# Computed Antibody Designs Against a DUF3303 Domain-Containing Protein

The target is a DUF3303 domain-containing protein from Alphaproteobacteria, and the binder is an antibody Fv with a heavy chain (HC) and a light chain (LC).

Target sequence: MLFRIDYSVDVSNVPAAQERFATMDEKWDGLNLIGRWHEAGNKGFMIVEAEDMVSVGTFCHQWSDLCDLNAVPLMTDEQVGQILSA

Starting binder, each chain numbered sequentially: VH: EVQLVESGGGLVKPGGSLRLSCAASGFPFSSKFMNWVRQAPGKGLEWVGRIGSQNNGSPTDYAAPVKGRFTISRDDSKNTLYLQMNSLKSEDTAVYYCTTLYRDSDDDTIFSYWGQGTLVTVSS VL: QSVLTQPPSVSGAPGQRVTISCTGSSSILGDGRSVYWYQQLPGTAPKLIIYGDDERSSGVPDRFSASKSGPSASLAITGLQAEDEADYYCQSLVFGGIIRLVFGTGTKVTVL

Backbone model:
Amino acid sequence: MLFRIDYSVDVSNVPAAQERFATMDEKWDGLNLIGRWHEAGNKGFMIVEAEDMVSVGTFCHQWSDLCDLNAVPLMTDEQVGQILSA
Amino acid sequence: EVQLVESGGGLVKPGGSLRLSCAASGFPFSSKFMNWVRQAPGKGLEWVGRIGSQNNGSPTDYAAPVKGRFTISRDDSKNTLYLQMNSLKSEDTAVYYCTTLYRDSDDDTIFSYWGQGTLVTVSS
Amino acid sequence: QSVLTQPPSVSGAPGQRVTISCTGSSSILGDGRSVYWYQQLPGTAPKLIIYGDDERSSGVPDRFSASKSGPSASLAITGLQAEDEADYYCQSLVFGGIIRLVFGTGTKVTVL
């Protein structure tokens, strides 16, 4: 199942988030990272393939004290086609 | 017990090349940023460069004096960090340390481990 | 290039207090940036003694303390002992185009 995980970092948390990013052992259990992009302005997102929602939630929990995170499930063209043919 | 052990240092002529290795054990090497830091005889510590974890695509950053001449790589299956040094100059003479600075995800403790260093002498 | 400035040396008698300053630009050591302190005993690799501005690493005596205020950080050693004779470095993580470590110029502590 594909997810987009958006993040934003409040200005007051930027130094701490930068340090954690540079030093933290991120855990990726149950996730396959397709890509991660960092926008100008303390925001970014990643696309992951996830085994289940617990895997997504476990990853987000590593950051939820410093970042606002939003995980959005995604459909492929194939899945949209399955819906339209039902 | 955490260990970082550098090897491959020695005497080399200006313009020459040398490859340093750093064998790591006792911590989750594959998930850590790793750094090279050097110290010229009687001088202070100077950051050389870093490499990120494989999950982040092993991104590298280099200090300006070595950019384009030095290459950092890692082999996570062997828990080994490498520094390829090309076009060596006399100012590259230093003890080279591999080191990590990382946060334990469970209790926020910060750890830093350093090897013993390996001496590189660039002299004609 | 970015630098963290420290005094070249400080000295004190056994039992005295010494302090080591570490200063840099706001981009290197401003509010919200963490400072790290390392001790390097003669002939050995550096050892982390302070992280997160003021947290002691495991096994570091409480006579070592640190603080940070704006672009200024300080390491204090109270009850100075002969084994404290070493070089001391502050360090920050810098984020500007690339992620890099910036070390201070180093301070030699001499026990008289």
């Amino acid at each position: 199942m594909l997810f987009r995980i958006d993040y934003s970092v409040d200005v007051s948390n930027v130094p701490a988030a930068q340090e954690r990013f540079a030093t933290m052992d991120e855990k990726w259990d149950g996730l396959n990272l397709i890509g991660r992009w960092h926008e100008a302005g303390n925001k970014g997102f990643m696309i992951v393939e996830a085994e289940d929602m617990v895997s997504v939630g476990t990853f987000c929990h590593q950051w939820s004290d410093l970042c606002d995170l939003n995980a959005v499930p995604l459909m492929t063209d194939e899945q949209v086609g399955q819906i339209l043919s039902a | 017990e955490v260990q970082l052990v550098e090897s491959g240092g020695g005497l080399v002529k200006p313009g020459g090349s040398l490859r340093l290795s750093c064998a790591a054990s006792g911590f989750p090497f594959s998930s850590k940023f790793m750094n090279w830091v050097r110290q010229a005889p009687g001088k202070g510590l100077e950051w050389v460069g870093r490499i990120g974890s494989q999950n982040n695509g092993s991104p590298t950053d280099y200090a300006a004096p070595v950019k384009g001449r030095f290459t950092i790589s890692r082999d996570d299956s062997k828990n080994t960090l490498y520094l390829q040094m090309n076009s060596l100059k006399s100012e590259d003479t230093a003890v080279y340390y591999c080191t990590t600075l990382y946060r334990d995800s469970d209790d926020d403790t910060i750890f830093s481990y350093w090897g013993q260093g390996t001496l590189v002498t660039v002299s004609s | 290039q970015s630098v963290l400035t420290q005094p070249p040396s400080v000295s004190g008698a056994p039992g005295q207090r010494v302090t080591i300053s570490c200063t840099g630009s706001s981009s290197i050591l401003g509010d919200g940036r963490s400072v790290y302190w390392y001790q390097q005993l003669p002939g050995t690799a550096p050892k982390l003694i302070i992280y997160g501005d003021d947290e002691r690493s495991s096994g570091v005596p409480d006579r070592f303390s640190a603080s940070k205020s704006g672009p200024s950080a300080s390491l204090a050693i109270t009850g100075l002992q002969a084994e404290d004779e070493a070089d001391y470095y502050c360090q920050s993580l810098v984020f500007g185009g690339i992620i890099r470590l910036v070390f201070g110029t180093g301070t030699k502590v001499t026990v008289l």

No binding has been measured for any design here: the structures and the outcomes alike are computed predictions.

## 1. HC N55->H, N56->H and I110->Y

Step 1 places two histidines in CDR-H2 and a tyrosine in CDR-H3. The result is a large predicted gain, and this variant becomes the incumbent. The starting design has no reliable modelled placement on the target, so its old contacts cannot be described. In the new model, HC H55 packs against target W28 and L33. HC H56 packs on target F21 and its side chain hydrogen-bonds to that residue's backbone, while HC Y110 rests on target T23. Histidine probably suits this patch because it offers both an aromatic ring and polar nitrogens. The three mutations arrive together, so their shares cannot be separated.

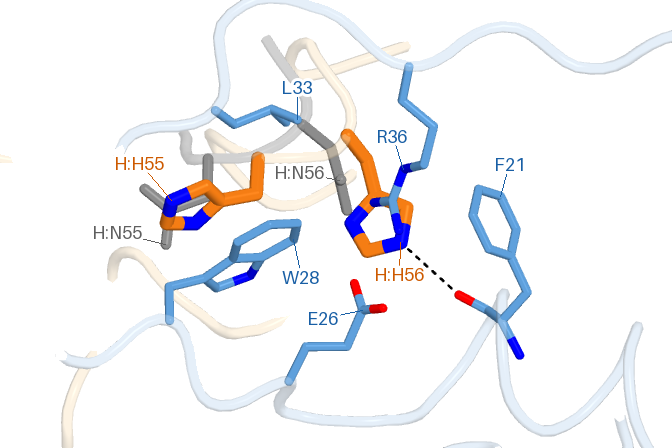
Close-up of HC N55->H and N56->H, with the old side chains gray, the new ones orange and target residues F21, E26, W28, L33 and R36 blue. Each close-up shows one of several predicted models, with close polar atoms joined by dashes; the description keeps to bonds found in a majority of the models.

## 2. HC S31->T, HC Y110->L and LC G32->A

Step 2 touches CDR-H1, CDR-H3 and CDR-L1. The modelled interface deteriorates severely, and the incumbent stays. Before the change, HC S31 hydrogen-bonds to target D25, HC Y110 packs on target T23, and LC G32 only brushes target P15. Afterward the model gives no dependable arrangement, so no new contacts can be read. One plausible contributor is Y110->L, which removes an aromatic, partly polar side chain; the other two mutations are small in size, but nothing here clears them.

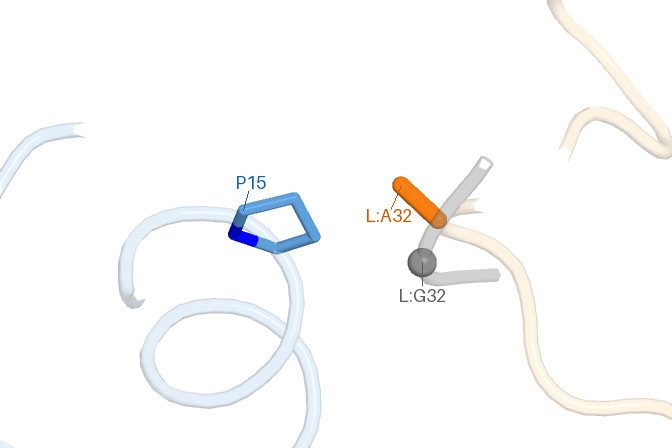
Close-up of LC G32->A, laid onto the earlier design's pose, with target P15.

## 3. HC H55->V, HC Y102->T and HC R103->L

Here one CDR-H2 position and two neighbors in CDR-H3 change. A large predicted loss follows, and the incumbent is kept. In it, HC H55 packs on target W28 and L33, and HC Y102 makes only light contact with target T23 and D25. HC R103 packs on target R20 and M24, shares backbone-to-backbone hydrogen bonds with T23 and D25, and sits near the like charge of R20. The variant has no trustworthy pose. Valine lacks the aromatic ring that histidine sets against W28, which may matter, though the set does not isolate it.

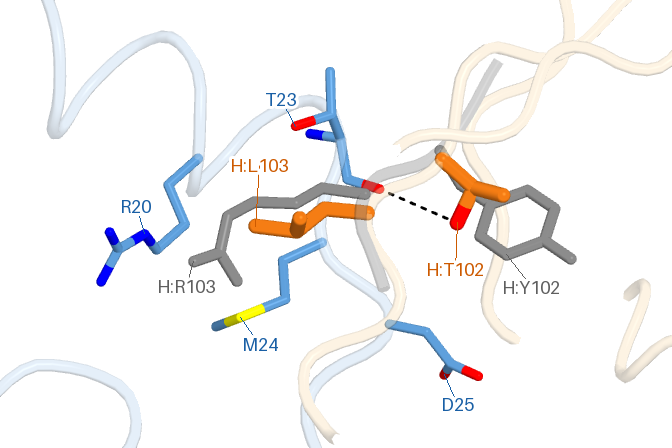
Close-up of HC Y102->T and R103->L, with target R20, T23, M24 and D25.

## 4. HC R103->D, HC D106->W and LC D31->I

Step 4 reverses a charge at HC 103, removes one at HC 106 and makes LC 31 hydrophobic. The predicted loss is again large, so nothing is carried forward. In the incumbent, HC R103 lies beside target R20 and M24, HC D106 forms a salt bridge with target K27, and LC D31 grazes target P15. Placing an acid near R20 looks reasonable on charge alone, yet the variant's placement is unreliable. Losing the negative partner of K27 may contribute, but the contacts do not settle the cause.

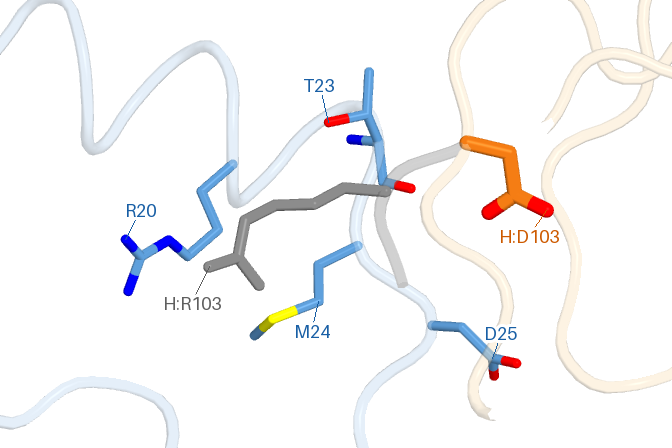
Close-up of HC R103->D, laid onto the earlier design's pose, with target R20, T23, M24 and D25.

## 5. HC Y102->K, LC D31->F and LC R33->W

This step adds a lysine in CDR-H3 and two aromatics in CDR-L1. The modelled interface worsens greatly; the incumbent holds. LC R33 previously packs on target P15 and hydrogen-bonds to target Q18, while HC Y102 and LC D31 each contribute only light contact. With the mutations, no confident placement remains. Tryptophan gives up arginine's long, charged side chain, and that probably suits a site pairing P15 with polar Q18 less well. Lysine at HC 102 could in principle attract target D25, but any such benefit does not rescue the combination.

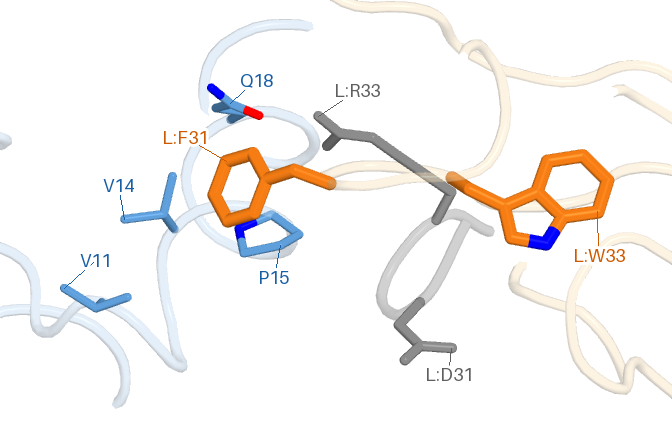
Close-up of LC D31->F and R33->W, laid onto the earlier design's pose, with target V11, V14, P15 and Q18.

## 6. HC H55->N, HC H56->Y and HC S105->A

Step 6 revisits both CDR-H2 histidines and trims a CDR-H3 serine. It brings a plain predicted loss, and the incumbent remains. The complex still holds together in the model, so the contacts can be compared. HC N55 merely grazes target W28 and L33, where H55 packs on them. HC Y56 leaves target F21 and instead hydrogen-bonds to target E26, packing on E26 and R36. HC A105 keeps the serine's packing on target K27. Asparagine has no aromatic ring to lay against W28, a likely but unisolated weakness.

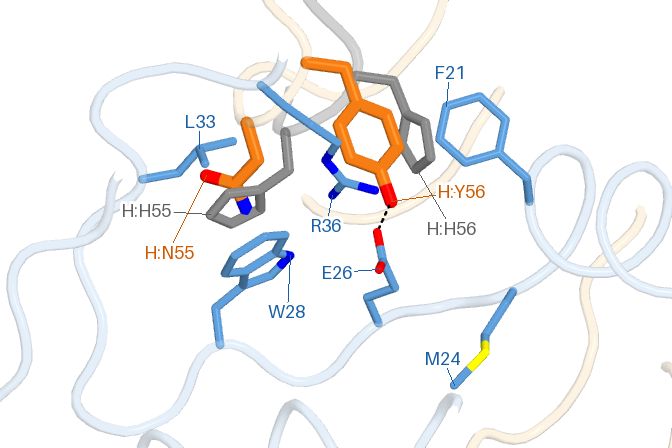
Close-up of HC H55->N and H56->Y, with target F21, M24, E26, W28, L33 and R36.

## 7. HC R50->Y, HC Y110->R and LC L93->A

Changes now fall in CDR-H2, CDR-H3 and CDR-L3. Step 7 ends in a large predicted loss, leaving the incumbent in place. There, the side chain of HC R50 hydrogen-bonds to the backbone of target A22, HC Y110 packs on target T23, and LC L93 packs on target E19. None of these contacts can be confirmed in the variant, which lacks a reliable pose. Alanine's smaller side chain offers less surface to E19, and arginine puts a charge where a tyrosine ring sat; either may hurt.

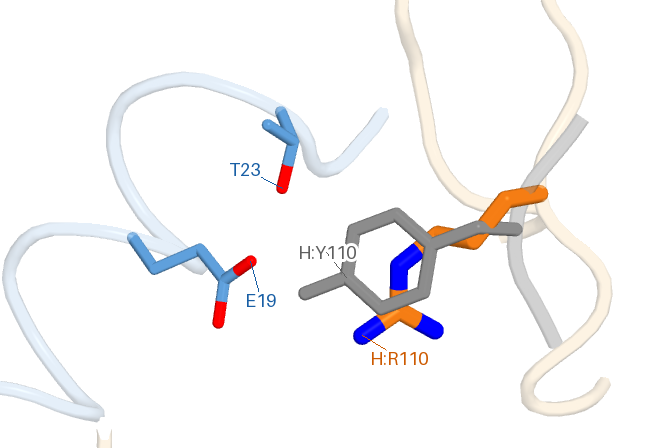
Close-up of HC Y110->R, with target E19 and T23.

## 8. HC Y110->T, LC D31->G and LC F95->R

Step 8 shortens HC 110, strips the side chain from LC 31 and puts a charge at LC 95 in CDR-L3. The modelled interface deteriorates sharply, and the incumbent is retained. LC F95 normally packs across target Q18, E19 and A22, HC Y110 covers target T23, and LC D31 lightly meets target P15. The variant's pose is no longer credible. Arginine might be expected to favor acidic E19, but it lacks phenylalanine's aromatic ring, a possible reason for the loss.

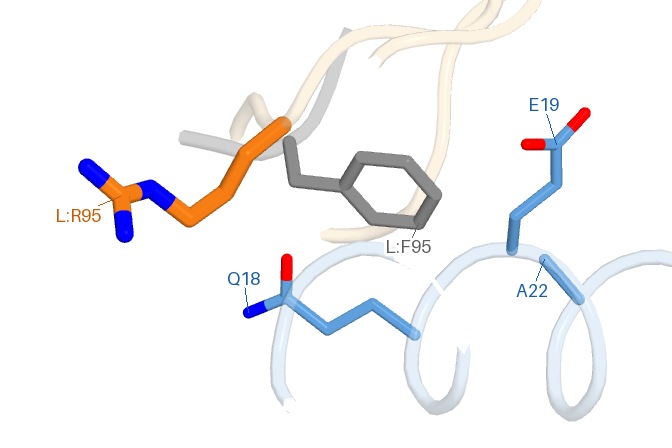
Close-up of LC F95->R, laid onto the earlier design's pose, with target Q18, E19 and A22.

## 9. HC S31->N, HC R103->T and LC R33->T

Three polar or charged positions change, one each in CDR-H1, CDR-H3 and CDR-L1. There is a plain predicted loss, and the incumbent stands. HC N31 only skims target D25, which S31 hydrogen-bonds. HC T103 keeps its backbone hydrogen bonds with target T23 and D25 and its packing on M24, but loses R20. LC T33 has no lasting contact, where R33 engages target P15 and Q18. Unmutated HC S105 gains packing on target M24 and Q62 and a hydrogen bond to Q62, without making up the deficit. Threonine is probably too short to replace LC R33.

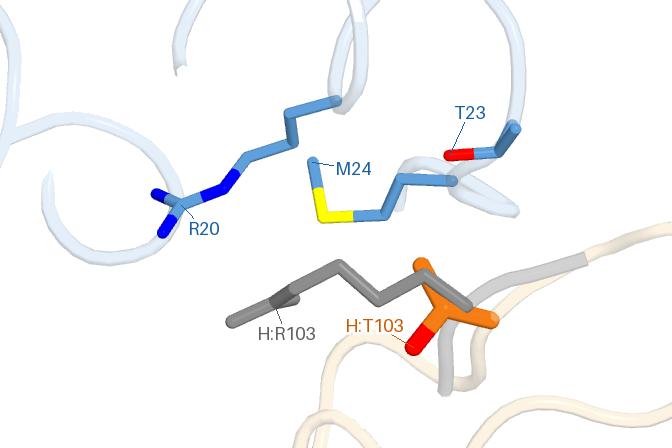
Close-up of HC R103->T, with target R20, T23 and M24.

## 10. HC Y102->T, LC R33->H and LC F95->K

Step 10 alters the middle of CDR-H3 and two light-chain contact positions. Another large predicted loss results; the incumbent is unchanged. It relies on LC R33 at target P15 and Q18 and on LC F95 at target Q18, E19 and A22, with HC Y102 a minor contact near T23 and D25. The variant yields no firm placement. Lysine keeps some length at LC 95 but has no aromatic ring, which may cost the packing there. The three effects remain entangled.

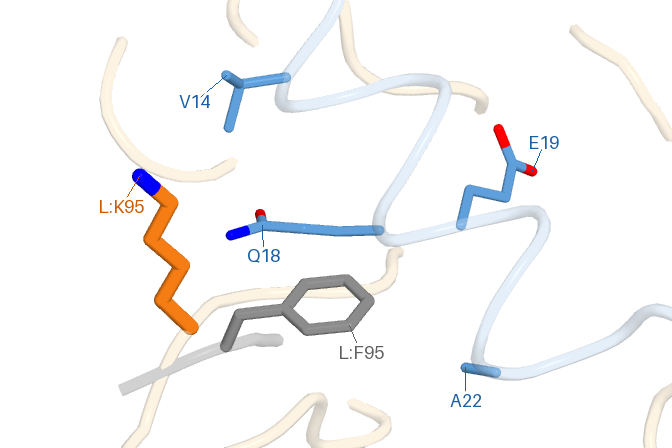
Close-up of LC F95->K, with target V14, Q18, E19 and A22.

## 11. HC F33->A, HC H56->S and HC Y110->I

All three mutations reduce or reshape heavy-chain side chains, in CDR-H1, CDR-H2 and CDR-H3. The predicted loss is large, and the incumbent persists. This time the contacts remain readable. HC A33 scarcely meets target A22, on which F33 packs; HC S56 loses target F21 altogether; and HC I110 has only marginal contact with target T23. HC L101 newly packs on T23, while HC R103 loses its backbone hydrogen bond with target D25. The smaller alanine and serine probably leave too little surface against the target.

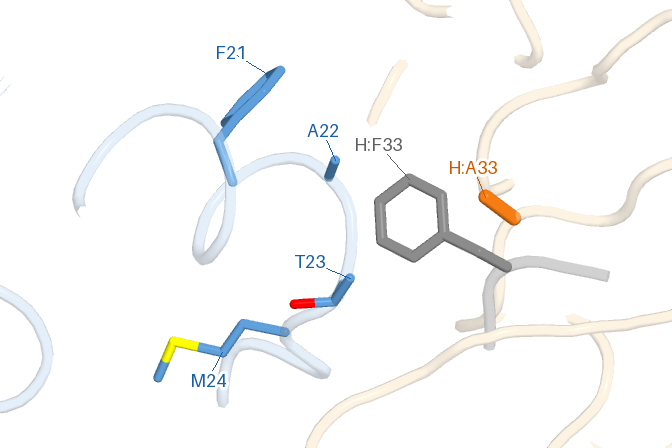
Close-up of HC F33->A, with target F21, A22, T23 and M24.

## 12. HC D106->Y, LC G32->R and LC L93->S

Step 12 swaps an acid for an aromatic in CDR-H3, adds a long basic side chain in CDR-L1 and makes CDR-L3 more polar. The modelled interface becomes far worse, so the incumbent continues. LC R32 gains a good deal: packing on target P15, a hydrogen bond to N13 and another to the backbone of S12. HC Y106 packs on target K27 but loses the salt bridge, and LC S93 barely reaches target E19. HC S105 gains packing on Q62 and LC I99 on Q18. Meanwhile HC S31 loses D25, HC Y110 loses T23 and LC R33 loses P15. The new contacts apparently do not repay these losses.

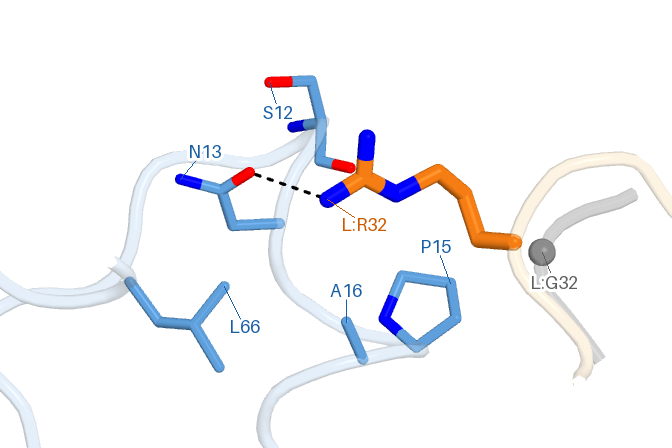
Close-up of LC G32->R, with target S12, N13, P15, A16 and L66.

## 13. HC S105->I, LC G32->L and LC F95->G

Hydrophobic side chains enter at HC 105 and LC 32, while LC 95 loses its side chain. A large predicted loss follows, with the incumbent retained. Its HC S105 packs on target K27, LC G32 slightly touches target P15, and LC F95 covers target Q18, E19 and A22. The model cannot place the variant with confidence. Glycine removes the whole aromatic surface at LC 95, a likely contributor, although the other two mutations cannot be excluded.

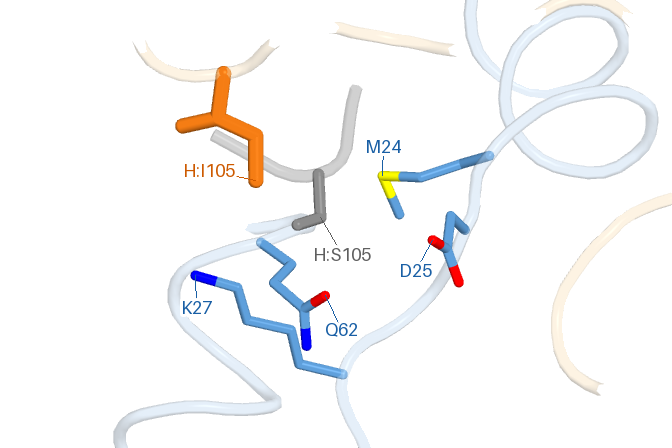
Close-up of HC S105->I, laid onto the earlier design's pose, with target M24, D25, K27 and Q62.

## 14. HC Y102->K, LC G32->R and LC F95->L

Step 14 introduces two basic residues and replaces one hydrophobic residue with another. The modelled interface deteriorates markedly; the incumbent is not displaced. In it, HC Y102 and LC G32 make slight contacts, with target T23 and D25 and with target P15 respectively, while LC F95 packs on target Q18, E19 and A22. No dependable pose survives the mutations. Leucine is hydrophobic but not aromatic, so the ring itself may matter at LC 95. The two added positive charges blur that reading.

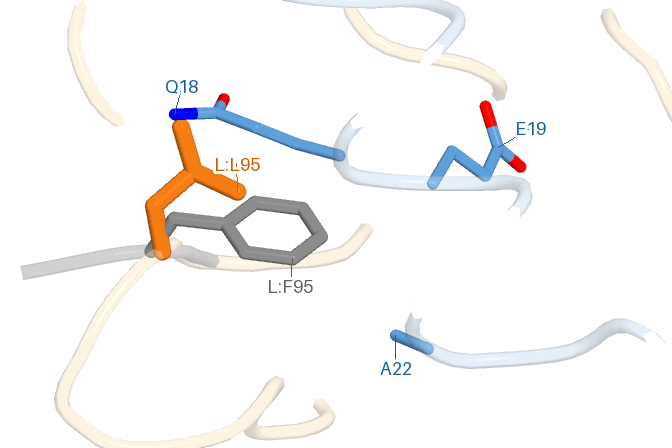
Close-up of LC F95->L, laid onto the earlier design's pose, with target Q18, E19 and A22.

## 15. HC Q54->K, HC R103->L and HC S105->P

Step 15 changes one CDR-H2 position and two in CDR-H3. The modelled interface improves plainly, and this variant becomes the new incumbent. HC L103 keeps the packing on target R20 and M24 and the backbone hydrogen bonds with T23 and D25. HC P105 packs on target M24, D25, K27 and Q62, where S105 packs on K27 alone. HC 54 lacks steady contact before and after. HC Y102 now packs on D25 and HC Y110 hydrogen-bonds to T23, while HC D106 loses its salt bridge with K27. Leucine probably helps by removing the like charge beside R20, but the gain belongs to the set.

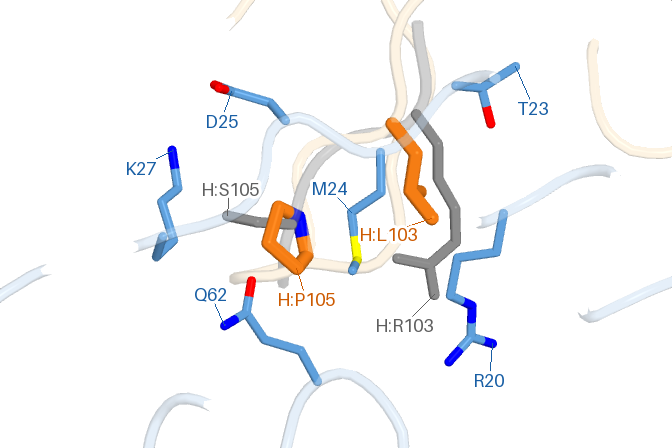
Close-up of HC R103->L and S105->P, with target R20, T23, M24, D25, K27 and Q62.

## 16. HC H56->P, HC L103->V and LC F95->P

Step 16 puts prolines in CDR-H2 and CDR-L3 and a smaller aliphatic residue in CDR-H3. The outcome is a large predicted loss, and the step 15 design stays the incumbent. That design has HC H56 on target F21, HC L103 on target R20 and M24, and LC F95 on target Q18, E19 and A22. The variant has no reliable placement. Proline's side chain cannot supply the hydrogen bond that HC H56 makes to the F21 backbone, nor the ring of LC F95; both may count.

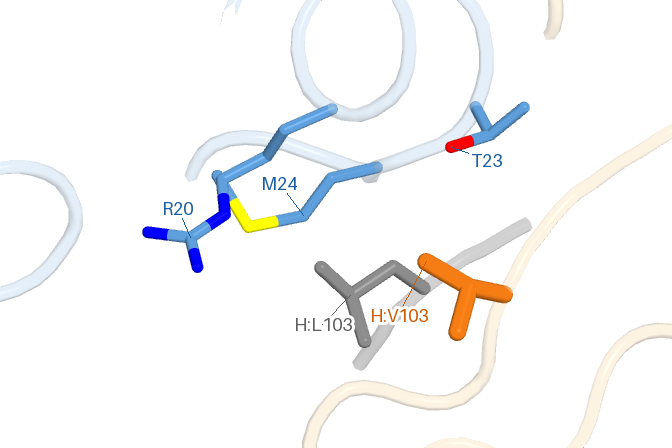
Close-up of HC L103->V, with target R20, T23 and M24.

## 17. HC L103->M, HC D104->Y and LC F95->R

Two CDR-H3 positions and one in CDR-L3 change. The modelled interface again falls far behind, and the incumbent stays. HC M103 preserves every listed contact of L103. HC Y104 packs on target D25, whereas D104 only grazes K27, and HC D106 regains its salt bridge with K27. LC R95, however, only skims target V14 and Q18, though LC I99 gains packing on Q18. HC K32 and Y102 lose their packing on D25, and HC F33 loses T23. The missing aromatic packing at LC 95 is a plausible cause, not an isolated one.

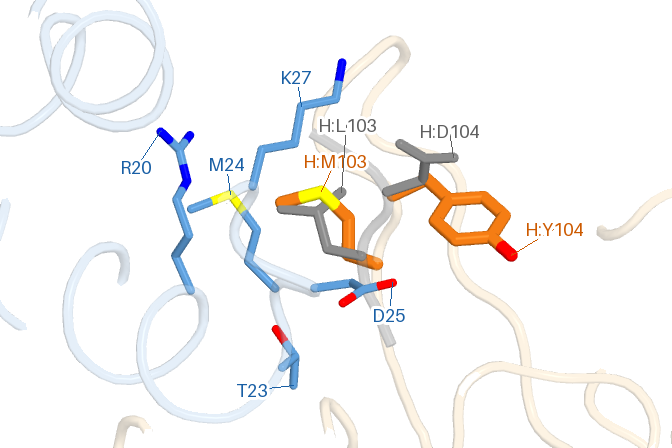
Close-up of HC L103->M and D104->Y, with target R20, T23, M24, D25 and K27.

## 18. HC L101->V, LC R33->H and LC S34->I

Step 18 trims a CDR-H3 leucine and changes two adjacent CDR-L1 residues. It produces a large predicted loss, and the incumbent is kept. There, HC L101 makes slight contact with target T23. LC R33 packs on target P15 and hydrogen-bonds to its backbone and to Q18, while LC S34 hydrogen-bonds to target E19 through both backbone and side chain. The variant's pose is unreliable. Isoleucine's side chain cannot hydrogen-bond, so part of the E19 contact is probably lost.

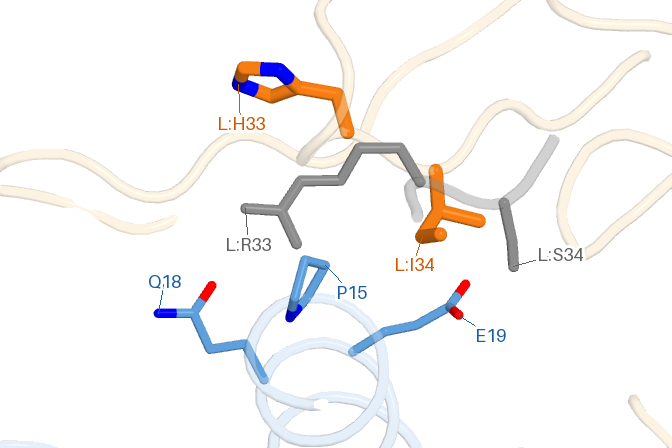
Close-up of LC R33->H and S34->I, with target P15, Q18 and E19.

## The best design

The best design overall is the step 15 variant. It combines HC N55->H, N56->H and I110->Y with HC Q54->K, R103->L and S105->P. It is predicted to be far better than the start, with moderate confidence in its modelled interface.

Final binder: VH: EVQLVESGGGLVKPGGSLRLSCAASGFPFSSKFMNWVRQAPGKGLEWVGRIGSKHHGSPTDYAAPVKGRFTISRDDSKNTLYLQMNSLKSEDTAVYYCTTLYLDPDDDTYFSYWGQGTLVTVSS VL: QSVLTQPPSVSGAPGQRVTISCTGSSSILGDGRSVYWYQQLPGTAPKLIIYGDDERSSGVPDRFSASKSGPSASLAITGLQAEDEADYYCQSLVFGGIIRLVFGTGTKVTVL

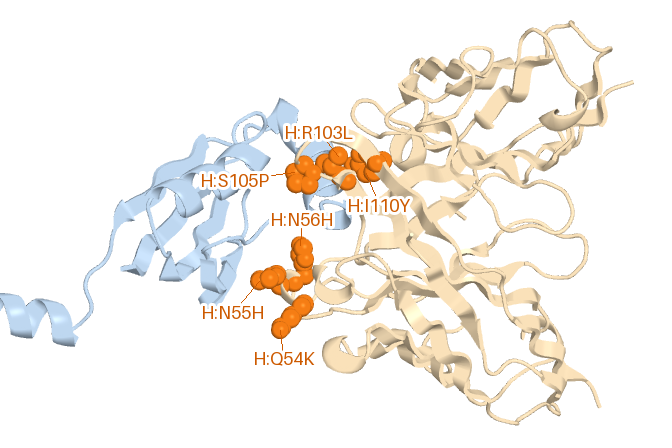
The whole final complex, with the target pale blue, the binder pale orange and the side chains that differ from the start shown as orange spheres.

## What this target wants from a binder

The predictions favor a binder that covers the helical stretch P15 to T23 and the loop that follows it, M24 to W28. On the heavy chain, they favor histidine at 55 against W28 and L33, histidine at 56 against F21, and tyrosine at 110 against T23. HC F33 and R50 also appear useful around A22. Leucine at 103 beside R20 and proline at 105 belong to the best set, but neither is proven alone: R103->L also appears in a losing combination.

On the light chain, the clearest pattern is phenylalanine at 95 over Q18, E19 and A22. Arginine, lysine, glycine, leucine and proline there all occur in sets with large predicted losses. Arginine at 33 suits P15 and Q18, serine at 34 suits E19, and leucine at 93 adds packing on E19.

The predictions advise against shrinking these contact residues or trading the aromatic ones for charge. They also caution against counting contacts alone, since LC G32->R gains several in a losing set. The salt bridge from HC D106 to K27 is of uncertain value: mutating D106 accompanies losses, yet the best design lacks that bridge. Because every step changes three positions at once, these remain preferences to test singly.